# A minibinder against the toxin HigB-2

The target was the bacterial toxin HigB-2: MRFVETPIFTKEVRDLLADDEYRSLQLALLLRPEQGAVIPGSGGLRKLRWGVGGRGKRGGLRVIYYWAAEEEIFYMLFVYPKNVQEDLTPAQLRVLGRLVREEFK

The starting binder was: EESEYEFELRRGDGERLRMAAYVRAASDEEGERRVRRIARRLAELFSEELGEPVRPRFRIRRVSFDPEFPFSPRLYAVLSWLAAEQ

Modelled complex:
């Protein structure tokens, strides 16, 4: 299994997680690749809720990723803190989903 | 060599959607031409999906950055927009 990160994800995860915390997130995904819920209308993207630094899920992150099961690749697309953004709007999902479907299928 | 170019789209209400694209080009002139084409295609896509006019705003600024990105420039641009909305 491999992790492929966007430059956006790489920059944000370095700001949000220590190396050992990010390693723990990666291990959790390796054990359960589909634990993030599929985002309806997104073309197959998943959202994972991740706790940070013992603050529980209230102070956690949202990780947007695509699990390419046949290739065994996690595409780590985007990560953000819970308190900054709740959910993508329907308009954002329509645009994103169209491009995701073109990219992965 | 790939470079990151920042650009904008503009909605009918005047809202600016800030985006970036990674483009491989032999010159800055070629890079800007490719970014303008990407911006026009994205403006068409946004207009279709949002049901309202969206047009490119050619405020192109080069920012040197050197990753290999395995996704299309249009997908990356949309992800960059979502990240900037924070």

All structures and binding effects here were computed, not measured, and may be mistaken.

## Helix 2 and its flanking loops

The first edit was L82I, in the binder's helix 2, where leucine touched the target's Q92 and L96. The model said it strengthened the interface, and it became the incumbent. Isoleucine kept those neighbors and added the target's F78, while binder E85 gained a hydrogen bond to Q92. Branching nearer the backbone probably suited this hydrophobic recess.

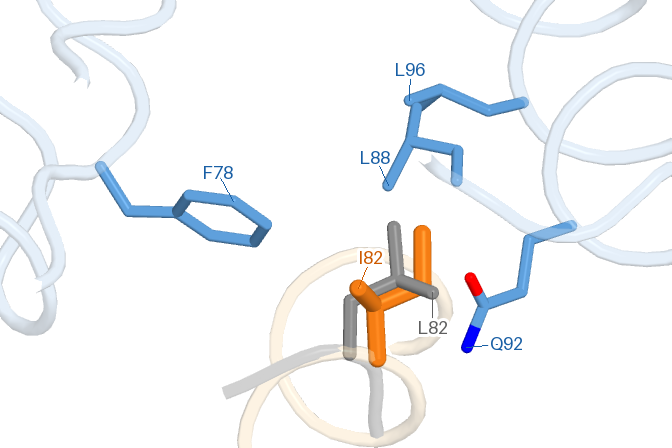
L82I beside target F78, L88, Q92 and L96, with the old side chain gray, the new one orange and target residues blue. The close-ups each come from a single predicted structure, whose polar contacts are dashed; some don't hold up in repeat predictions, and the text doesn't count them.

P67V replaced a binder loop proline that had no steady target contact. Predicted binding strength grew, and the edit was carried forward. Valine made no steady contact either, so the contacts did not explain the gain.

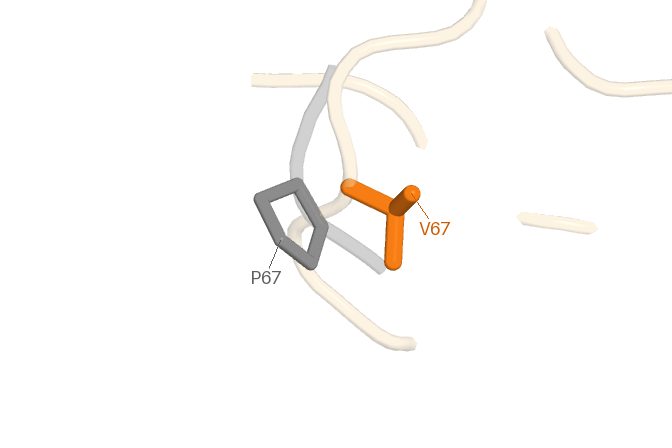
P67V, with no target residue near enough to draw.

Q86R changed the binder's last residue, which lay against the target's Q85 and hydrogen-bonded to it. The variant was expected to track the incumbent closely and was not adopted. Arginine simply reproduced the glutamine's contacts.

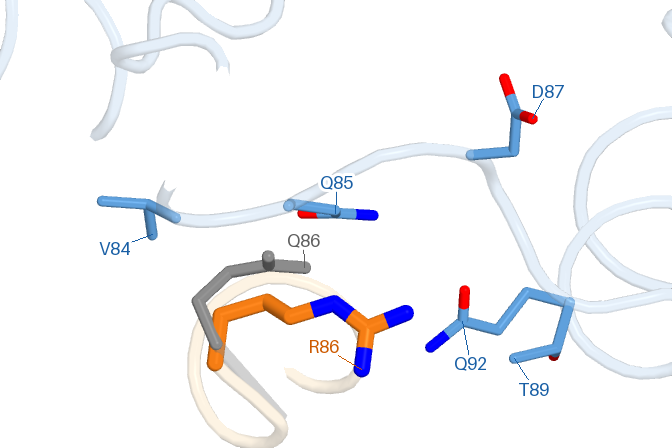
Q86R near target V84, Q85, D87, T89 and Q92.

L75H altered a helix 2 leucine resting on the target's L99 and E103. Simulations predicted that the variant would bind far less favorably than the incumbent, and it was dropped. No reliable pose emerged, but a polar imidazole was probably a poor match for this largely hydrophobic patch.

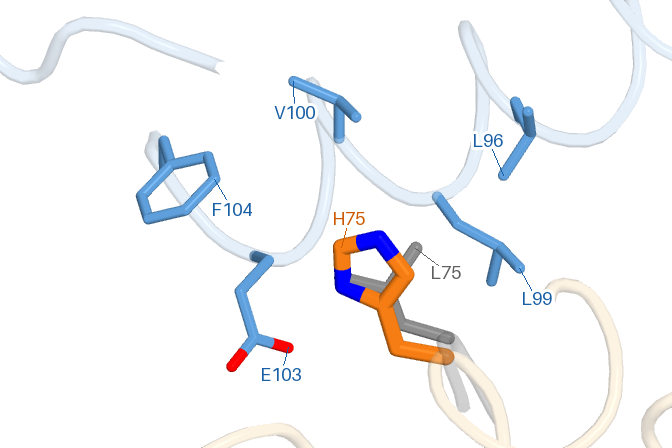
L75H amid target L96, L99, V100, E103 and F104.

## Along the target's C-terminal helix

In L45V/R74E/Q86R, the binder's L45 had touched target V95, R98 and L99, R74 had touched L99 and formed a salt bridge with E102, and Q86 had contacted Q85. The model said the interface held about level, so the incumbent stayed. V45 retained only R98, and E74 lost the salt bridge. However, R86 now paired with the target's E12, and binder R41 paired with E102 while approaching the like-charged R98. Gains and losses may have cancelled.

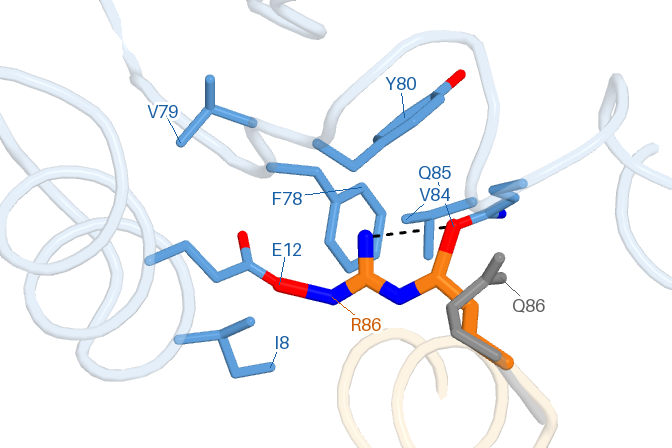
Q86R near target I8, E12, F78, Y80, V84 and Q85.

F71L/L75F exchanged two binder side chains: F71 had lain on target V4, T6, Y75 and L77, and L75 on L99 and E103. Computed binding strength rose, and both edits were kept. F75 spread across the target's L96, L99, V100, E103 and F104, while L71 settled against Y75, E103 and F104. The larger ring probably filled the patch better, perhaps with leucine making room, though neither edit was tested alone.

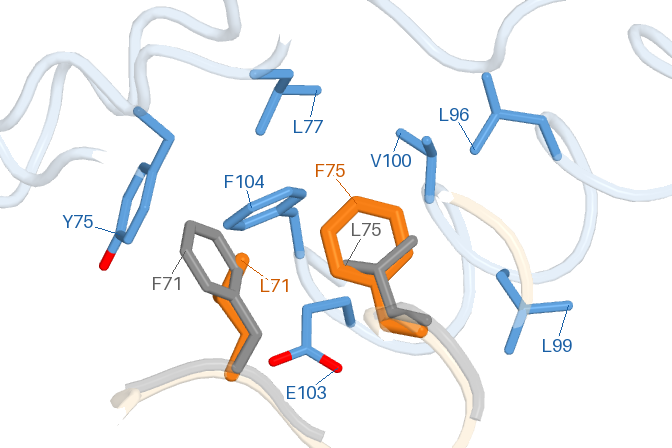
L75F and F71L with target Y75, L77, L96, L99, V100, E103 and F104.

L45M/S72G changed the binder leucine on target V95, R98 and L99, and a loop serine whose hydrogen bonds to target E103 included a backbone contact. With this pair, the binder was predicted to fall far short of the incumbent, and it was set aside. The complex could not be placed with confidence. Losing the hydroxyl and loosening the loop might have been responsible, but the methionine could not be excluded.

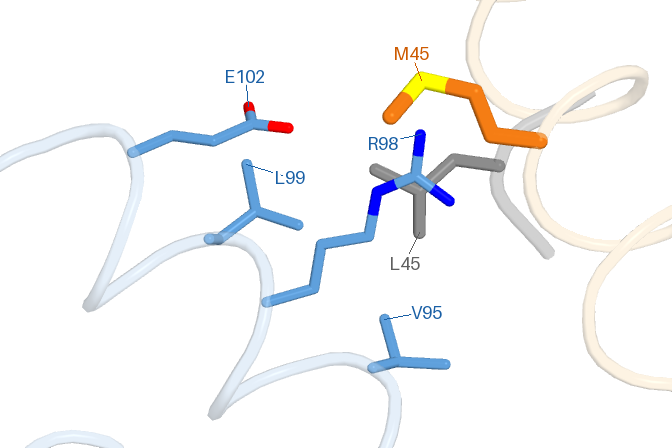
L45M laid onto the earlier design's pose, near target V95, R98, L99 and E102.

F46M replaced a phenylalanine in the binder's helix 1 that touched the target's V95. In the simulated complex it was predicted to bind less favorably than the incumbent, and it was not kept. Methionine still reached V95, and binder L50 gained that contact as L45 lost it. A flexible chain may have supported the local packing less well than a rigid ring.

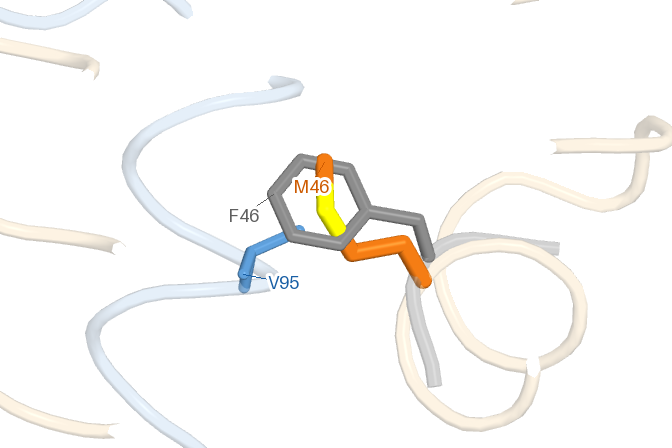
F46M beside target V95.

L45W returned to the binder leucine lying on target V95, R98 and L99. The model said it greatly weakened the interface, and the incumbent stood. Tryptophan touched R98, L99 and E102 but not V95, and binder W81 lost V95 too. The bulky indole probably disturbed how both binder helices met the target's helix.

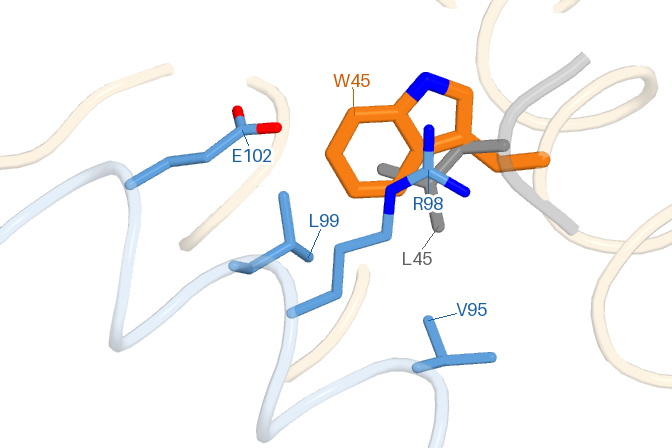
W45 replacing L45 near target V95, R98, L99 and E102.

## The polar rim and the face of helix 2

In E49A/Y76E, the binder's E49 had made a salt bridge with target R98 and a backbone hydrogen bond to R94, while Y76 had covered P7 and I8. Predicted binding strength shrank sharply, and the pair was discarded. A49 kept the backbone bond and touched R94, V95 and R98, but could form no salt bridge. E76 had no lasting target contact. Losing either the charge pair or the aromatic cover could have been costly.

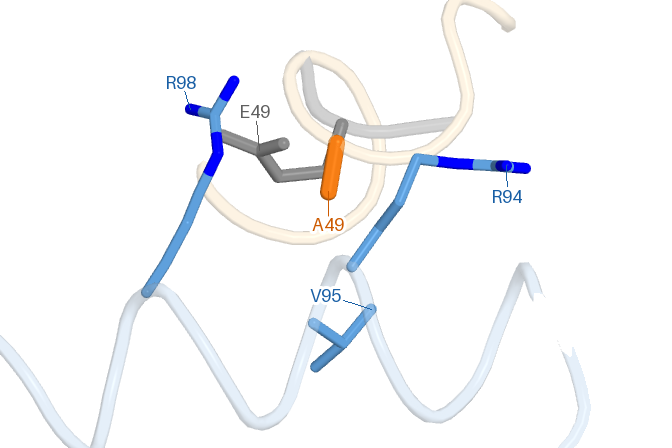
E49A beside target R94, V95 and R98.

I82L restored the binder's original leucine where isoleucine now touched target F78, L88, Q92 and L96. The variant was expected to underperform the incumbent by a wide margin, so isoleucine stayed. Leucine reached only Q92 and L96. Binder F75 also lost L96, W81 lost V95, and E85 lost its hydrogen bond to Q92. As in the first variant, shape seemed to matter, since these side chains are isomers.

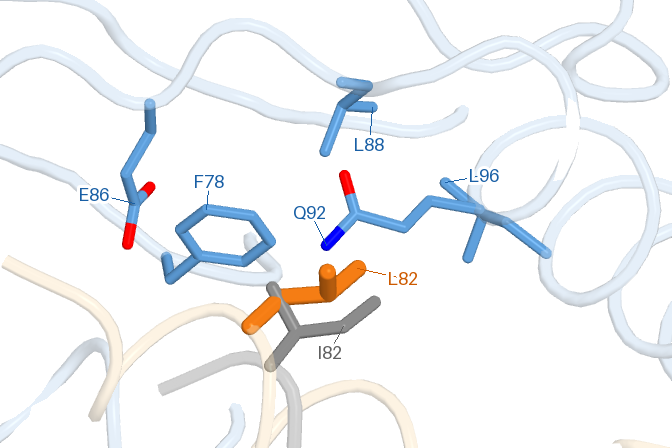
I82L with target F78, E86, L88, Q92 and L96.

E48Q/L50V edited helix 1, where binder E48 formed a salt bridge with target R98 and L50 touched A91. In simulations its computed binding was much less favorable, and neither edit was retained. Q48 offered R98 only a neutral hydrogen bond, V50 still touched A91, and binder W81 lost V95. Weaker electrostatics or valine's poorer helix propensity could have contributed.

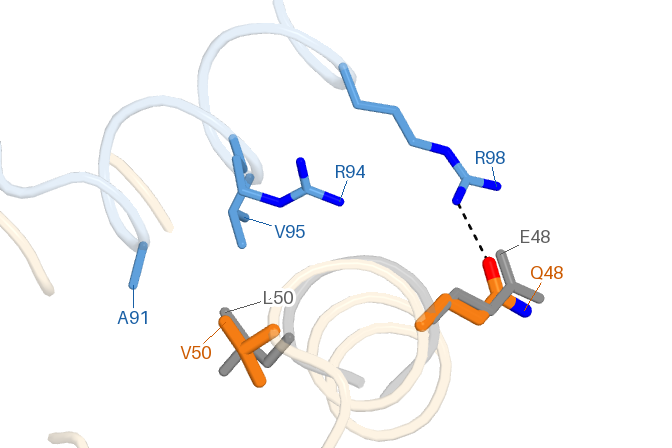
L50V and E48Q near target A91, R94, V95 and R98.

V78K/Q86L changed the binder valine seated on target V95, L96 and L99, along with the glutamine bonded to target Q85. The model said the interface became far weaker, and the variant was dropped. It yielded no trustworthy pose. Forcing a charge among aliphatic side chains seemed the likelier cause, although L86 also gave up side-chain hydrogen bonding.

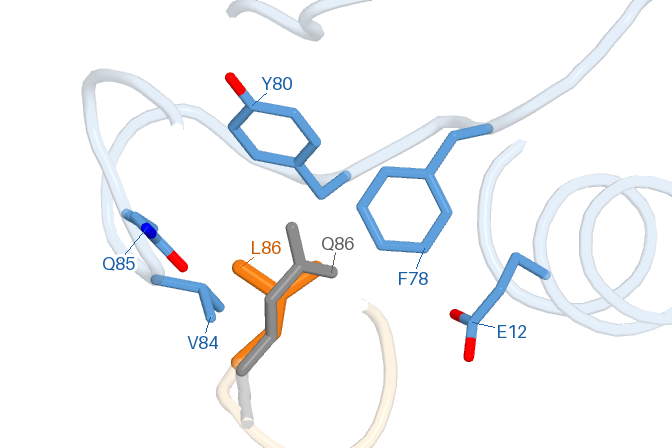
Q86L near target E12, F78, Y80, V84 and Q85.

## Strand 2 and the edges of the site

R24E/L45V/Q86R combined an edit in the binder's strand 2, where R24 had no steady target contact, with edits to L45, on target V95, R98 and L99, and Q86, on target Q85. Predicted binding strength increased, making this the incumbent. E24 stayed out of contact, and V45 touched only R98. R86 formed a salt bridge with the target's E12 and lay against Y80, V84 and Q85, while binder L79 gained L96. The salt bridge plausibly helped, but Q86R alone had earlier been neutral. Unlike L45V/R74E/Q86R, this variant kept R74, though it also had a different background, so no single edit could be credited.

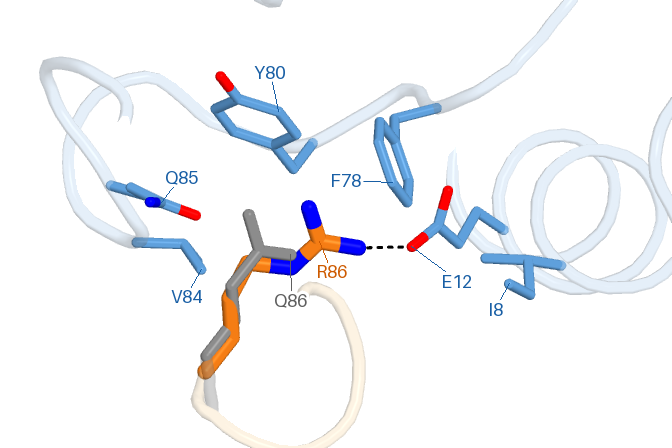
Q86R beside target I8, E12, F78, Y80, V84 and Q85.

R16L/Y22I also lay in strand 2, where binder R16 had no steady target contact and Y22 touched the target's P7. With both included, the binder was expected to outbind the incumbent, and they were carried forward. L16 made no lasting contact, and I22 only grazed P7. Binder R74 regained its salt bridge with target E102, while F75 lost L96. These shifts did not clearly explain the gain, which may have arisen within the binder's own fold.

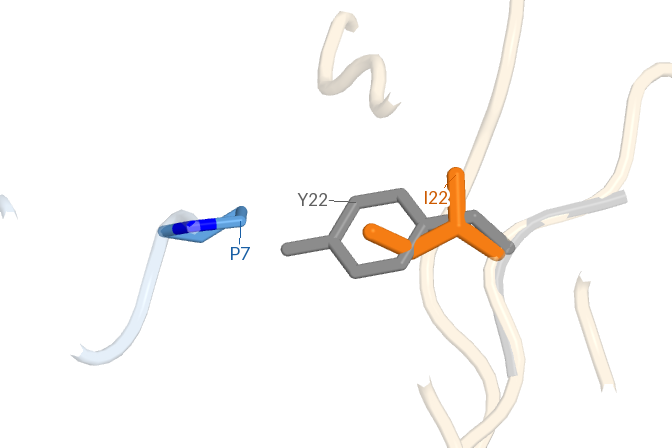
Y22I beside target P7.

L71Y changed the binder loop leucine touching target Y75, E103 and F104. In the modelled complex it was predicted to bind far less favorably, so leucine remained. Tyrosine kept Y75 and E103 but traded F104 for V4, and binder R86 lost its salt bridge with target E12. Phenylalanine had been tolerated here alongside L75, so the trouble may have been the hydroxyl or crowding beside F75.

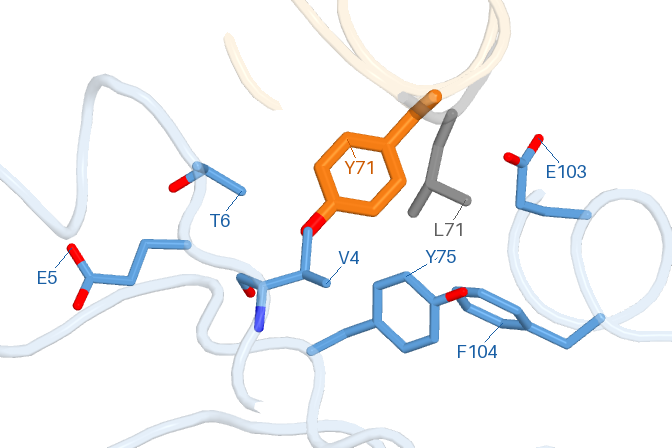
L71Y with target V4, E5, T6, Y75, E103 and F104.

## What HigB-2 wants from a binder

The best design was the R16L/Y22I variant, which had a confidently modelled interface and was predicted to bind far better than the start. Altogether it carried R16L/Y22I/R24E/L45V/P67V/F71L/L75F/L82I/Q86R.

Its sequence was: EESEYEFELRRGDGELLRMAAIVEAASDEEGERRVRRIARRLAEVFSEELGEPVRPRFRIRRVSFDVEFPLSPRFYAVLSWIAAER

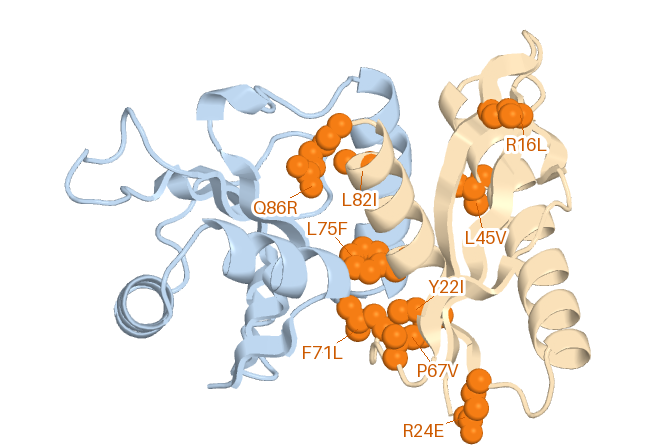
The final complex, with the target pale blue, the binder pale orange and side chains that differ from the start as orange spheres.

The predictions favored a closely fitted hydrophobic face on the binder's helix 2. There, F75 covered the target's L99, V100 and F104, V78 and L79 met L96, and a β-branched I82 reached F78 and L88. Aromatic side chains at binder 46 and 76 covered the target's V95 and P7/I8, respectively, while modest aliphatic ones suited binder 45 and 71.

Around that core, the favored designs kept complementary polar groups: binder E48 and E49 against target R98, S72 against E103, R74 against E102, E85 against Q92 and R86 against E12. The evidence for these came from contacts and combined edits, so their individual worth remained uncertain.

The predictions argued against histidine at binder 75, leucine at 82, tryptophan at 45, tyrosine at 71 and, less strongly, methionine at 46. More tentatively, they disfavored charges at 76 or 78, glycine at 72, and removing the acids that faced the target's R98.